Reviewing a minibinder against the divalent-cation tolerance protein

The surface this binder covers combines charged and nonpolar side chains on helices, a stretch of strand bearing tryptophan and tyrosine, and neighbouring loops. It belongs to the divalent-cation tolerance protein (C-type cytochrome biogenesis protein) of Enterobacterales.

Target sequence: MIIAYSTAPNEKIANEIAHNLINAKLAACVNLIPQIKSIYHWNNEIIEDNEILMMIKSEKSKQQNLIDTLVKIHPYDTPEVIIIPIESGFKGYLNWIYNSLN

Starting binder, 78 residues: SRYPEEREENRREFARLSEEEQFEARRLYRRLLRSDDAAALLAAHARQGRYSPRFYDVVWRAYQADMAFVDELARARQ

Co-folded model of the target and the binder:
Amino acid sequence: MIIAYSTAPNEKIANEIAHNLINAKLAACVNLIPQIKSIYHWNNEIIEDNEILMMIKSEKSKQQNLIDTLVKIHPYDTPEVIIIPIESGFKGYLNWIYNSLN
Amino acid sequence: SRYPEEREENRREFARLSEEEQFEARRLYRRLLRSDDAAALLAAHARQGRYSPRFYDVVWRAYQADMAFVDELARARQ
């Protein structure tokens, strides 16, 4: 089981990406966390952006298709897409993730 | 969908801007995506006259293409 993190510039885009992933069976669930602050260097400046964090619950067999789809549909040319493996969890919930995707 | 072709065309137009303009175009583009009224925001920037008319046209076309694609996804869901 995996968690993928990505960001979106607004709720409309975050919602459309989330629904696309669910309908394509690339994610079992997407949590949208609004009003995150992203702080980073860009062109020798420190930039502060407000964004939506997308926490995407999926399985390892979907990982490459999930990444490829996110890169394809995301408005940014270099979107944030990172994968974190789920070390463990409640078996009932992990089974629900598996059954939602299969 | 025409989105992959439009996205690639927009990238080519973006690359023809100067390096300074490419940085600023990306920054303005991201602000348009976050705004409640992208047309008003773009018009306000254009009134300042800092960049070429091509700069504003490239940014606006990229924004419109992405928003049209988002609307297409929403319609397909219905």

All structures and binding outcomes here are computed, and nothing has been measured. Each design is made from the running best and compared with it. Swaps are always in the binder, and residues of the target are marked as such.

The first design makes the swap Arg26→Asn in helix 2. The starting binder has no reliable placement on the target, so Arg26 has no assignable partners. Predicted binding is essentially unchanged. The variant is also unplaced, and the start remains the running best.

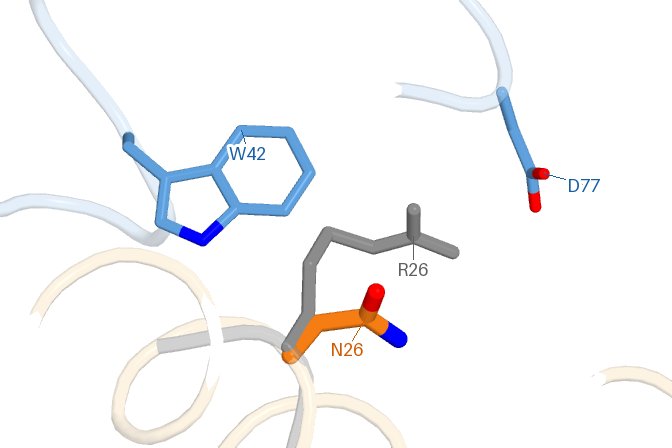
Arg26→Asn near target Trp42 and Asp77, with the old side chain in gray, the new one in orange and target residues in blue. The close-ups each come from a single predicted structure, whose polar contacts are dashed; the text follows the consensus of the predictions, so the two can differ.

Leu73→Met changes a helix 4 residue that likewise has no defined contacts. This design is predicted to bind more tightly and becomes the running best. The binder now settles onto the target, with Met73 against target Glu16. Methionine's longer, unbranched chain may fit along the glutamate's carbon atoms more easily than leucine does.

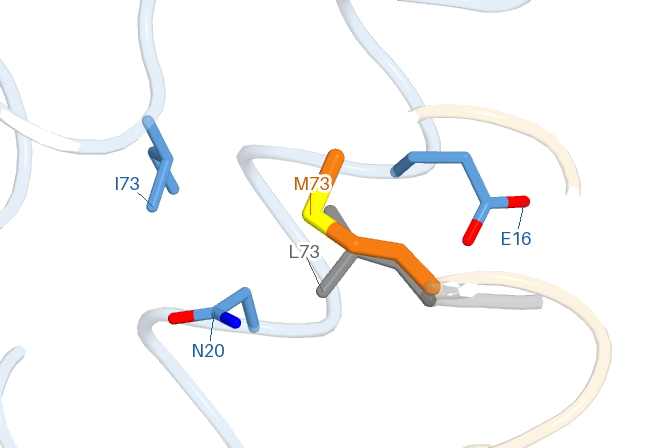
Leu73→Met with target Glu16, Asn20 and Ile73.

Next comes Phe23→Asn/Arg26→Lys/Arg61→Ser. In helix 2, Phe23 rests against target Asn43, while Arg26 lies on target Trp42 and forms a salt bridge with target Asp77. Arg61, in helix 4, has no consistent partner. The combination is predicted to weaken binding. The binder's placement becomes uncertain, and this design alone cannot show which swap is responsible.

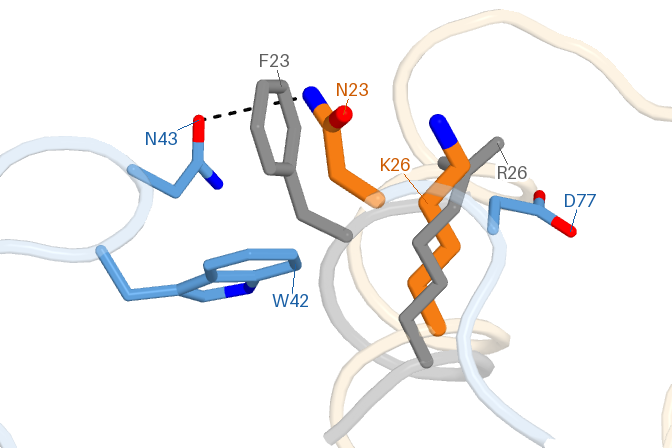
Phe23→Asn/Arg26→Lys with target Trp42, Asn43 and Asp77.

Phe23→Asn is then tried alone, replacing the ring beside target Asn43. Weaker binding is again predicted, with no settled placement. This swap is thus enough to do harm, probably because a small polar amide offers less packing surface than a phenyl ring.

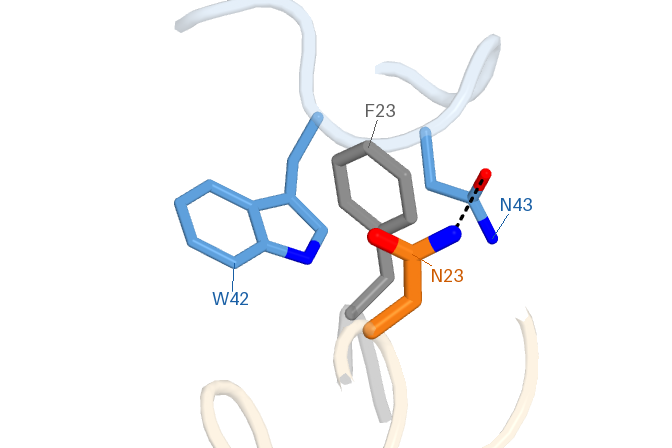
Phe23→Asn with target Trp42 and Asn43.

Arg7→Leu/Arg11→Asn/Ala74→His alters both ends of the binder. In helix 1, Arg7 hydrogen-bonds to the backbone of target Lys72, His74 and Tyr76, and Arg11 leans on target Asp77. In helix 4, Ala74 sits against target Glu16 and hydrogen-bonds to it through its own backbone. The design is predicted to bind far more weakly, and no dependable complex emerges. Leucine cannot supply arginine's side-chain hydrogen bonds, and histidine may crowd a spot that suits alanine, but neither effect is isolated.

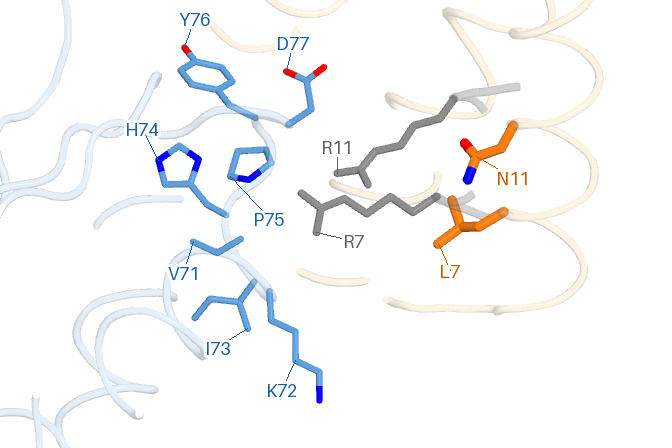
Arg7→Leu/Arg11→Asn beside the target segment from Val71 to Asp77.

Met73→Arg revisits the helix 4 side chain lying against target Glu16. It is predicted to strengthen binding greatly and is carried forward. Arg73 keeps the packing and adds a salt bridge to that glutamate, a likely source of the gain. Elsewhere, Arg27 meets target Trp42, Val70 meets target Ile13 and Asp71 meets target Lys12. In exchange, Arg7 loses its hydrogen bond to target Tyr76, Arg26 its packing with target Trp42, and Asp66 its packing with target Pro75.

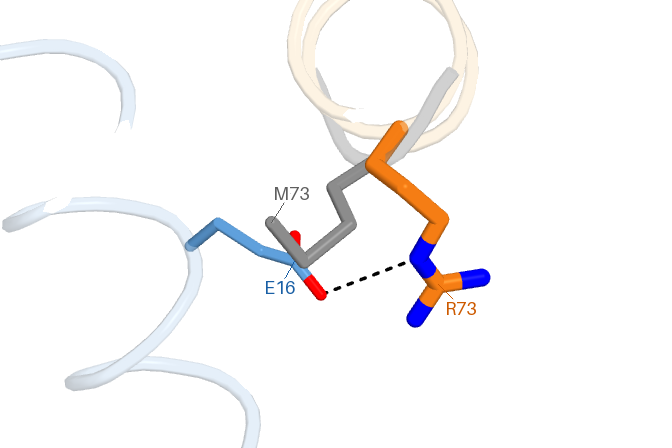
Met73→Arg beside target Glu16, with the old binder superimposed on the new pose.

Glu24→Val/Arg34→Pro/Arg77→Pro follows. In helix 2, Glu24 only grazes target Asn43, whereas Arg34 lies against target Pro9, pairs with target Asp49 and hydrogen-bonds to target Tyr76. In helix 4, Arg77 forms a salt bridge with target Glu16 and rests on target His19. Predicted binding weakens sharply, leaving no trustworthy placement. Lost charge pairs and helix distortion by proline could both contribute.

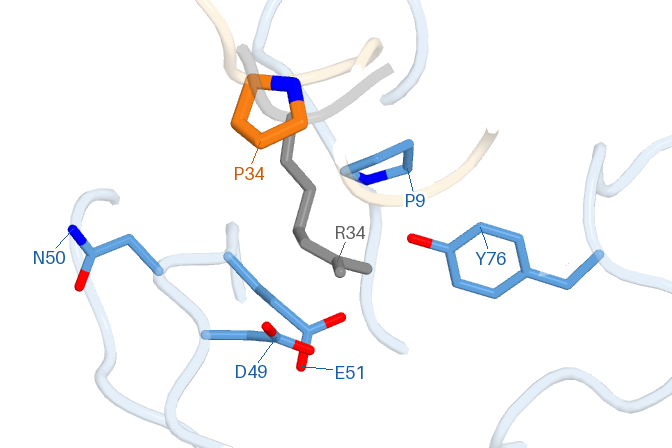
Arg34→Pro overlaid on the earlier pose, near target Pro9, Asp49 and Tyr76.

Arg27→Lys changes a helix 2 residue that lies on target Trp42 and pairs with target Glu45. The swap is predicted to weaken binding. Lys27 keeps the tryptophan contact but loses the salt bridge, perhaps because its shorter chain cannot serve both partners. New contacts from Tyr3, Pro4 and Arg7 to target Ile73, Lys72 and His74, respectively, apparently do not compensate.

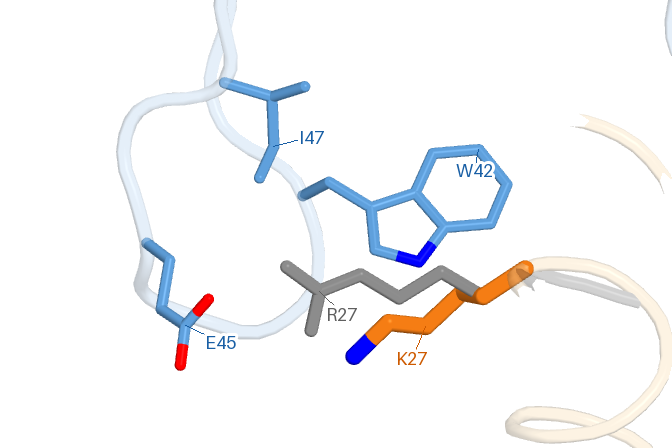
Arg27→Lys with target Trp42, Glu45 and Ile47.

Phe23→Asn returns in the Arg73 background, where the ring touches both target Trp42 and Asn43. This design is also predicted to bind more weakly. Asn23 only skims those residues, and Arg7 loses its hydrogen bonds to the backbone of target Lys72 and His74. The ring may therefore help seat the binder beyond its immediate neighbourhood.

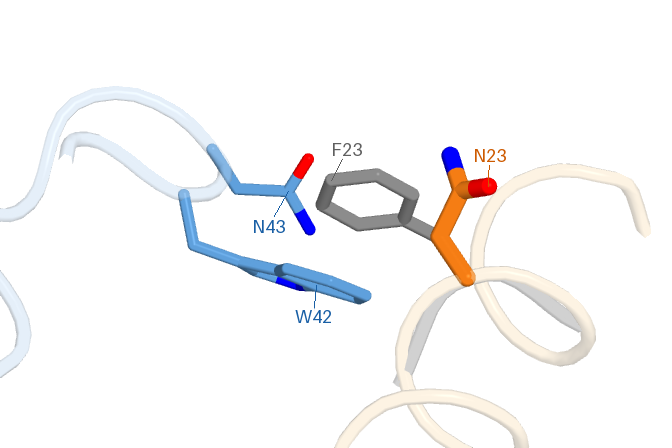
Phe23→Asn beside target Trp42 and Asn43.

Ala38→Pro falls in helix 3, at a position with no lasting target contact. Binding is predicted to weaken. Pro38 does not engage the target either, yet Arg7 and Tyr29 lose their hydrogen bonds to the backbone of target Lys72 and Pro75, respectively. The effect looks indirect, possibly a shift in the helices caused by proline's constrained backbone.

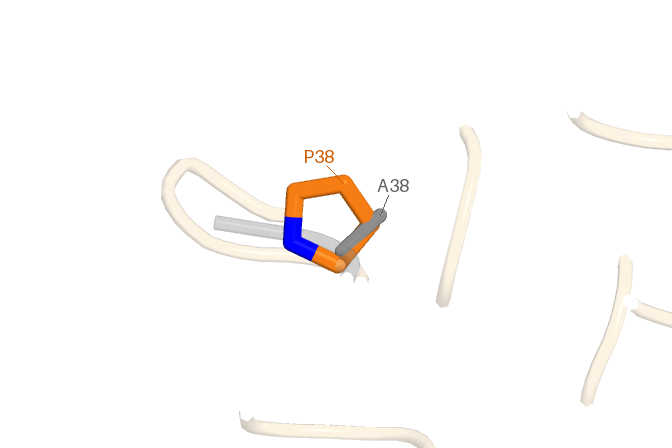
Ala38→Pro, with no target residue near enough to be drawn.

Arg77→Tyr puts an aromatic ring in place of the helix 4 arginine that pairs with target Glu16 and rests on target His19. Much weaker binding is predicted, and the binder no longer docks reliably. Tyrosine could in principle stack with histidine, but it has no positive charge for the glutamate, which may be the decisive loss.

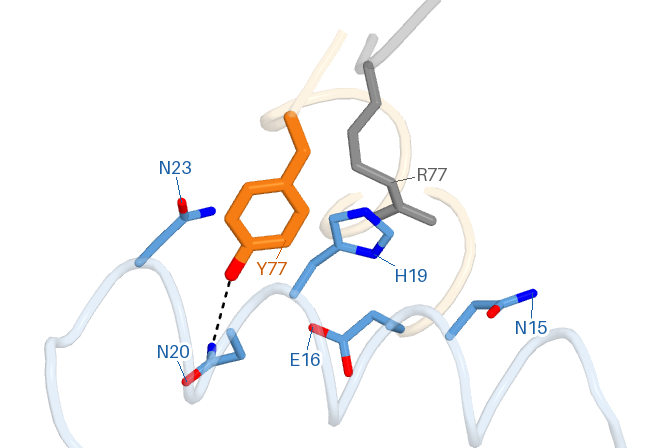
Arg77→Tyr with target Glu16, His19 and their neighbours.

Arg27→His offers a different side chain at the position touching target Trp42 and Glu45. Predicted binding stays about level, and the running best keeps Arg27. His27 lacks the salt bridge but nestles against target Tyr40 and Trp42, hydrogen-bonding to both. Glu24 also engages target Trp42 and Arg31 reaches target Ile47, while Phe23 leaves target Asn43. The gains and losses seem to cancel.

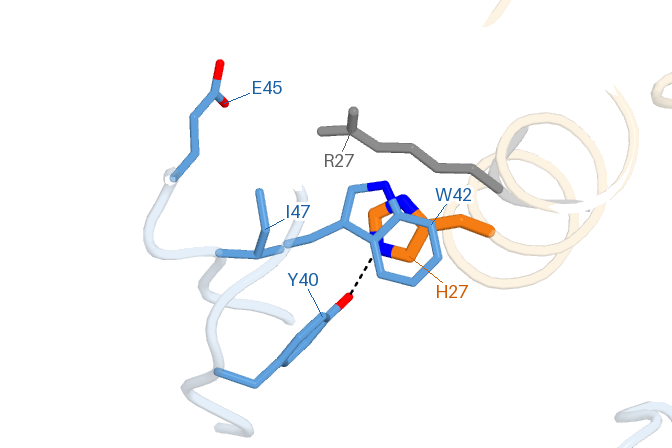
Arg27→His with target Tyr40, Trp42, Glu45 and Ile47.

Arg77→Ser places a small hydroxyl side chain where arginine meets target Glu16 and His19. The design is predicted to bind much more weakly and has no clear placement. Serine is uncharged and probably too short to replace either interaction.

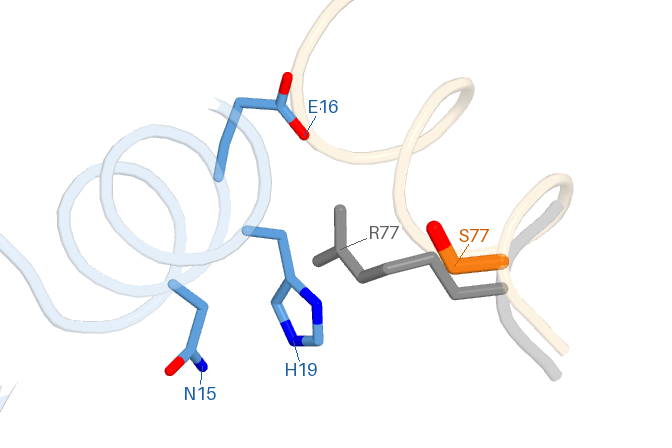
Arg77→Ser overlaid on the earlier pose, near target Asn15, Glu16 and His19.

Leu33→Lys changes a helix 2 residue that nestles against target Pro9 and Pro75 while its backbone hydrogen-bonds to target Asn10. This is predicted to weaken binding severely, and the complex becomes ill-defined. The proline rings present a nonpolar surface, where a lysine would probably have to shed water with little in return.

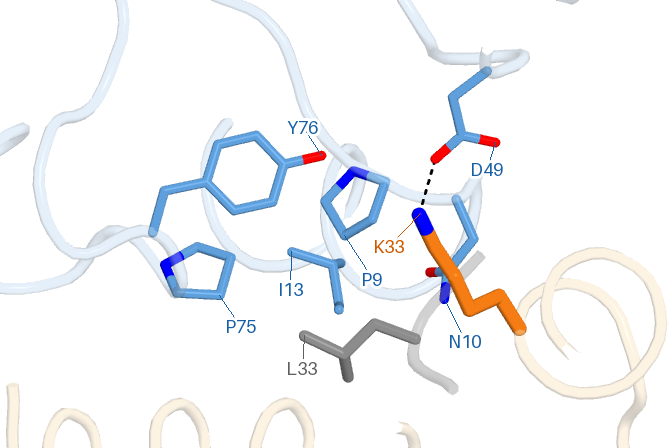
Leu33→Lys with target Pro9, Asn10, Pro75 and their neighbours.

Arg77→Leu brings a branched hydrocarbon to the position contacting target Glu16 and His19. The prediction is for far weaker binding, with the binder's position unresolved. Together with the tyrosine and serine designs, this suggests that neither bulk nor polarity alone replaces arginine's charge and reach.

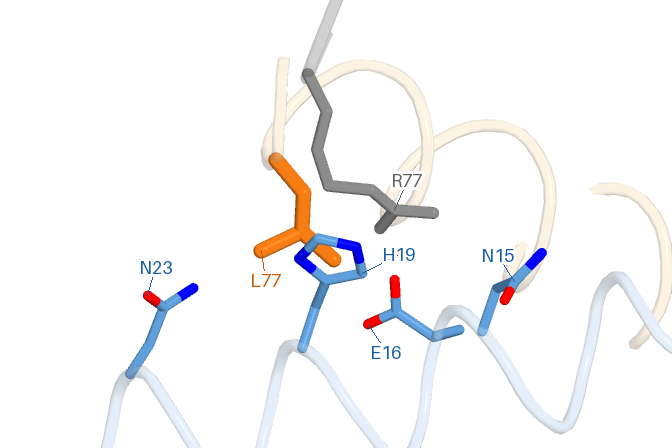
Arg77→Leu overlaid on the earlier pose, near target Asn15, Glu16, His19 and Asn23.

Arg27→Lys/Leu33→Tyr/Arg34→Phe reworks helix 2. Beforehand, Arg27 contacts target Trp42 and Glu45, Leu33 covers target Pro9 and Pro75, and Arg34 engages target Pro9, Asp49 and Tyr76. The design is predicted to bind far more weakly and finds no dependable position. Lys27 is already unfavorable alone, and the larger rings may add crowding near the prolines, though their separate effects are unknown.

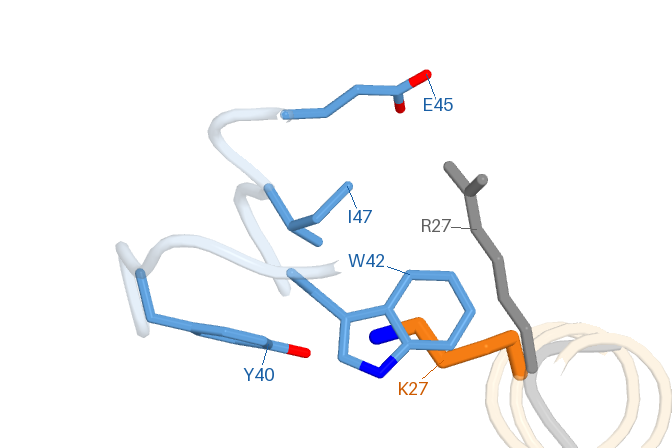
Arg27→Lys overlaid on the earlier pose, near target Tyr40, Trp42, Glu45 and Ile47.

Arg27→His/Val70→Trp/Arg77→Gln replaces the arginines paired with target Glu45 and Glu16, along with a helix 4 valine that touches target Lys12, Ile13 and Glu16. A large loss of binding is predicted, although the binder stays docked. His27 again bonds to target Tyr40 and Trp42, Trp70 lies against target Ile13, Glu16 and Pro75, and Gln77 hydrogen-bonds to target Glu16 and His19. Arg31 gains a salt bridge to target Asp49, but Arg7 loses its bonds to target Lys72 and His74. Since His27 alone is neutral, suspicion falls on the lost charge at position 77, the bulk at position 70, or both.

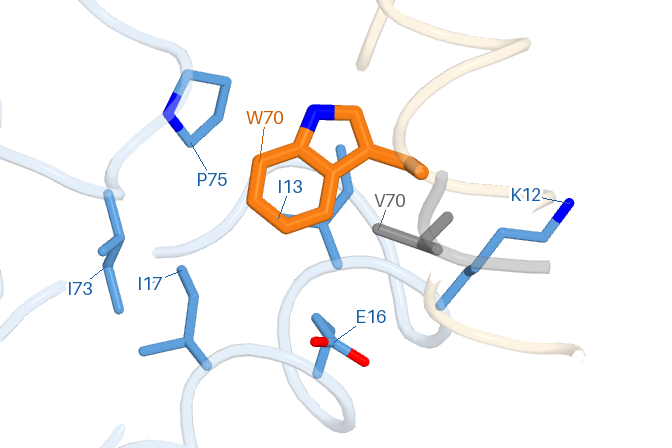
Val70→Trp with target Lys12, Ile13, Glu16, Pro75 and their neighbours.

Phe69→Asp/Arg73→Asp/Arg77→Lys changes the face of helix 4 around target Glu16, which Phe69 brushes and both arginines hold in salt bridges. These swaps are predicted to weaken binding greatly, and no reliable placement remains. Repulsion between the aspartates and the glutamate is a plausible cause, so Lys77 cannot be judged separately.

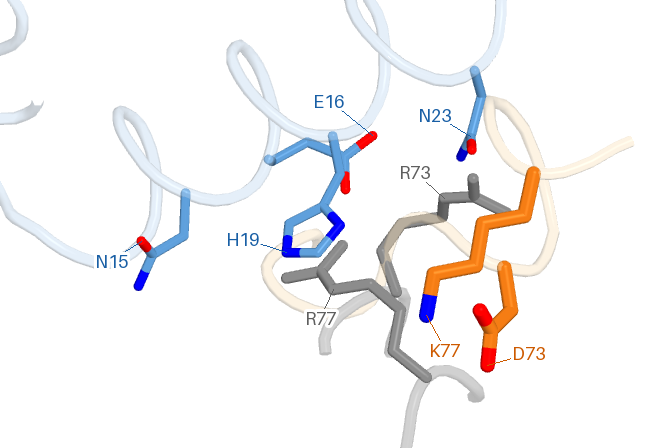
Arg73→Asp/Arg77→Lys overlaid on the earlier pose, near target Asn15, Glu16, His19 and Asn23.

Arg34→Gly/Asp66→Tyr/Arg73→Met spans helices 2 and 4. Arg34 contacts target Pro9, Asp49 and Tyr76, Asp66 scarcely reaches target Pro75, and Arg73 pairs with target Glu16. The design is predicted to bind more tightly and becomes the running best. Tyr66 fits against target Ile13, His74 and Pro75 and hydrogen-bonds to the backbone of target Ile73. Gly34 only grazes target Pro9, and Met73 touches target Glu16 without a charge pair. Arg7 gains bonds to target Tyr76 and Asp77, and the backbone of Phe23 bonds to target Trp42. Meanwhile, Arg26 and Arg27 lose their salt bridges to target Asp77 and Glu45, and Val70 leaves target Ile13. Tyrosine's cover of a largely nonpolar patch may outweigh the losses, but no design separates the three swaps.

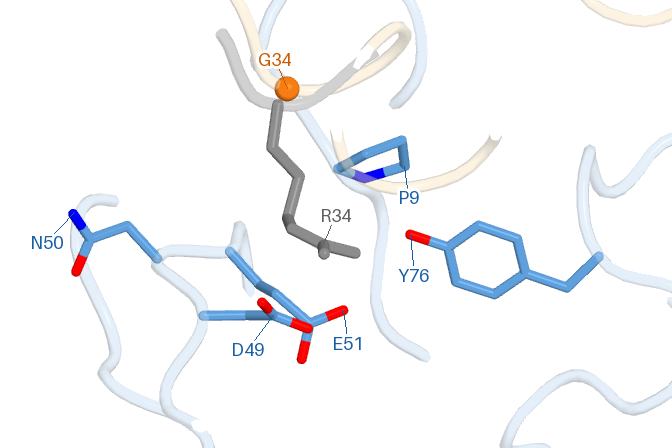
Arg34→Gly with target Pro9, Asp49, Tyr76 and their neighbours.

The best design overall carries Arg34→Gly/Asp66→Tyr/Leu73→Met relative to the start. It is predicted to bind far more tightly than the starting binder, through a confidently modelled interface.

Final sequence: SRYPEEREENRREFARLSEEEQFEARRLYRRLLGSDDAAALLAAHARQGRYSPRFYDVVWRAYQAYMAFVDEMARARQ

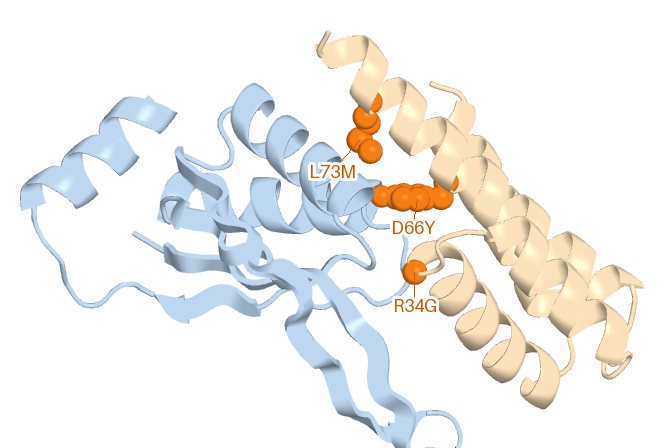
The whole final complex, with the target in pale blue, the binder in pale orange and side chains that differ from the start as orange spheres.

The predictions favor a binder whose helix 4 surrounds target Glu16. Arg77 is the clearest preference, since tyrosine, serine and leucine each cause a large predicted loss. Position 73 favors a long, flexible side chain: in single swaps arginine beats methionine and methionine beats leucine, although Arg73 is untested alongside Gly34 and Tyr66. Tyr66 offers a ring and a hydrogen bond to the patch around target Ile13 and Pro75, with support only from a combined design. Val70, Ala74 and Asp71, the last paired with target Lys12, also line this face.

On helix 2, the predictions favor a nonpolar Leu33 against the target's prolines, a bulky Phe23 beside target Trp42 and Asn43, and arginine or histidine over lysine at position 27. The contacts of Arg34 appear dispensable, at least in the final combination. On helix 1, Arg7 donates hydrogen bonds to the backbone around target His74, and these are partly lost in several designs predicted to bind more weakly. The changes to avoid are a neutral residue at 77, lysine at 33, asparagine at 23 and proline within the helices, even away from the interface, along with, less certainly, new acidic side chains facing target Glu16.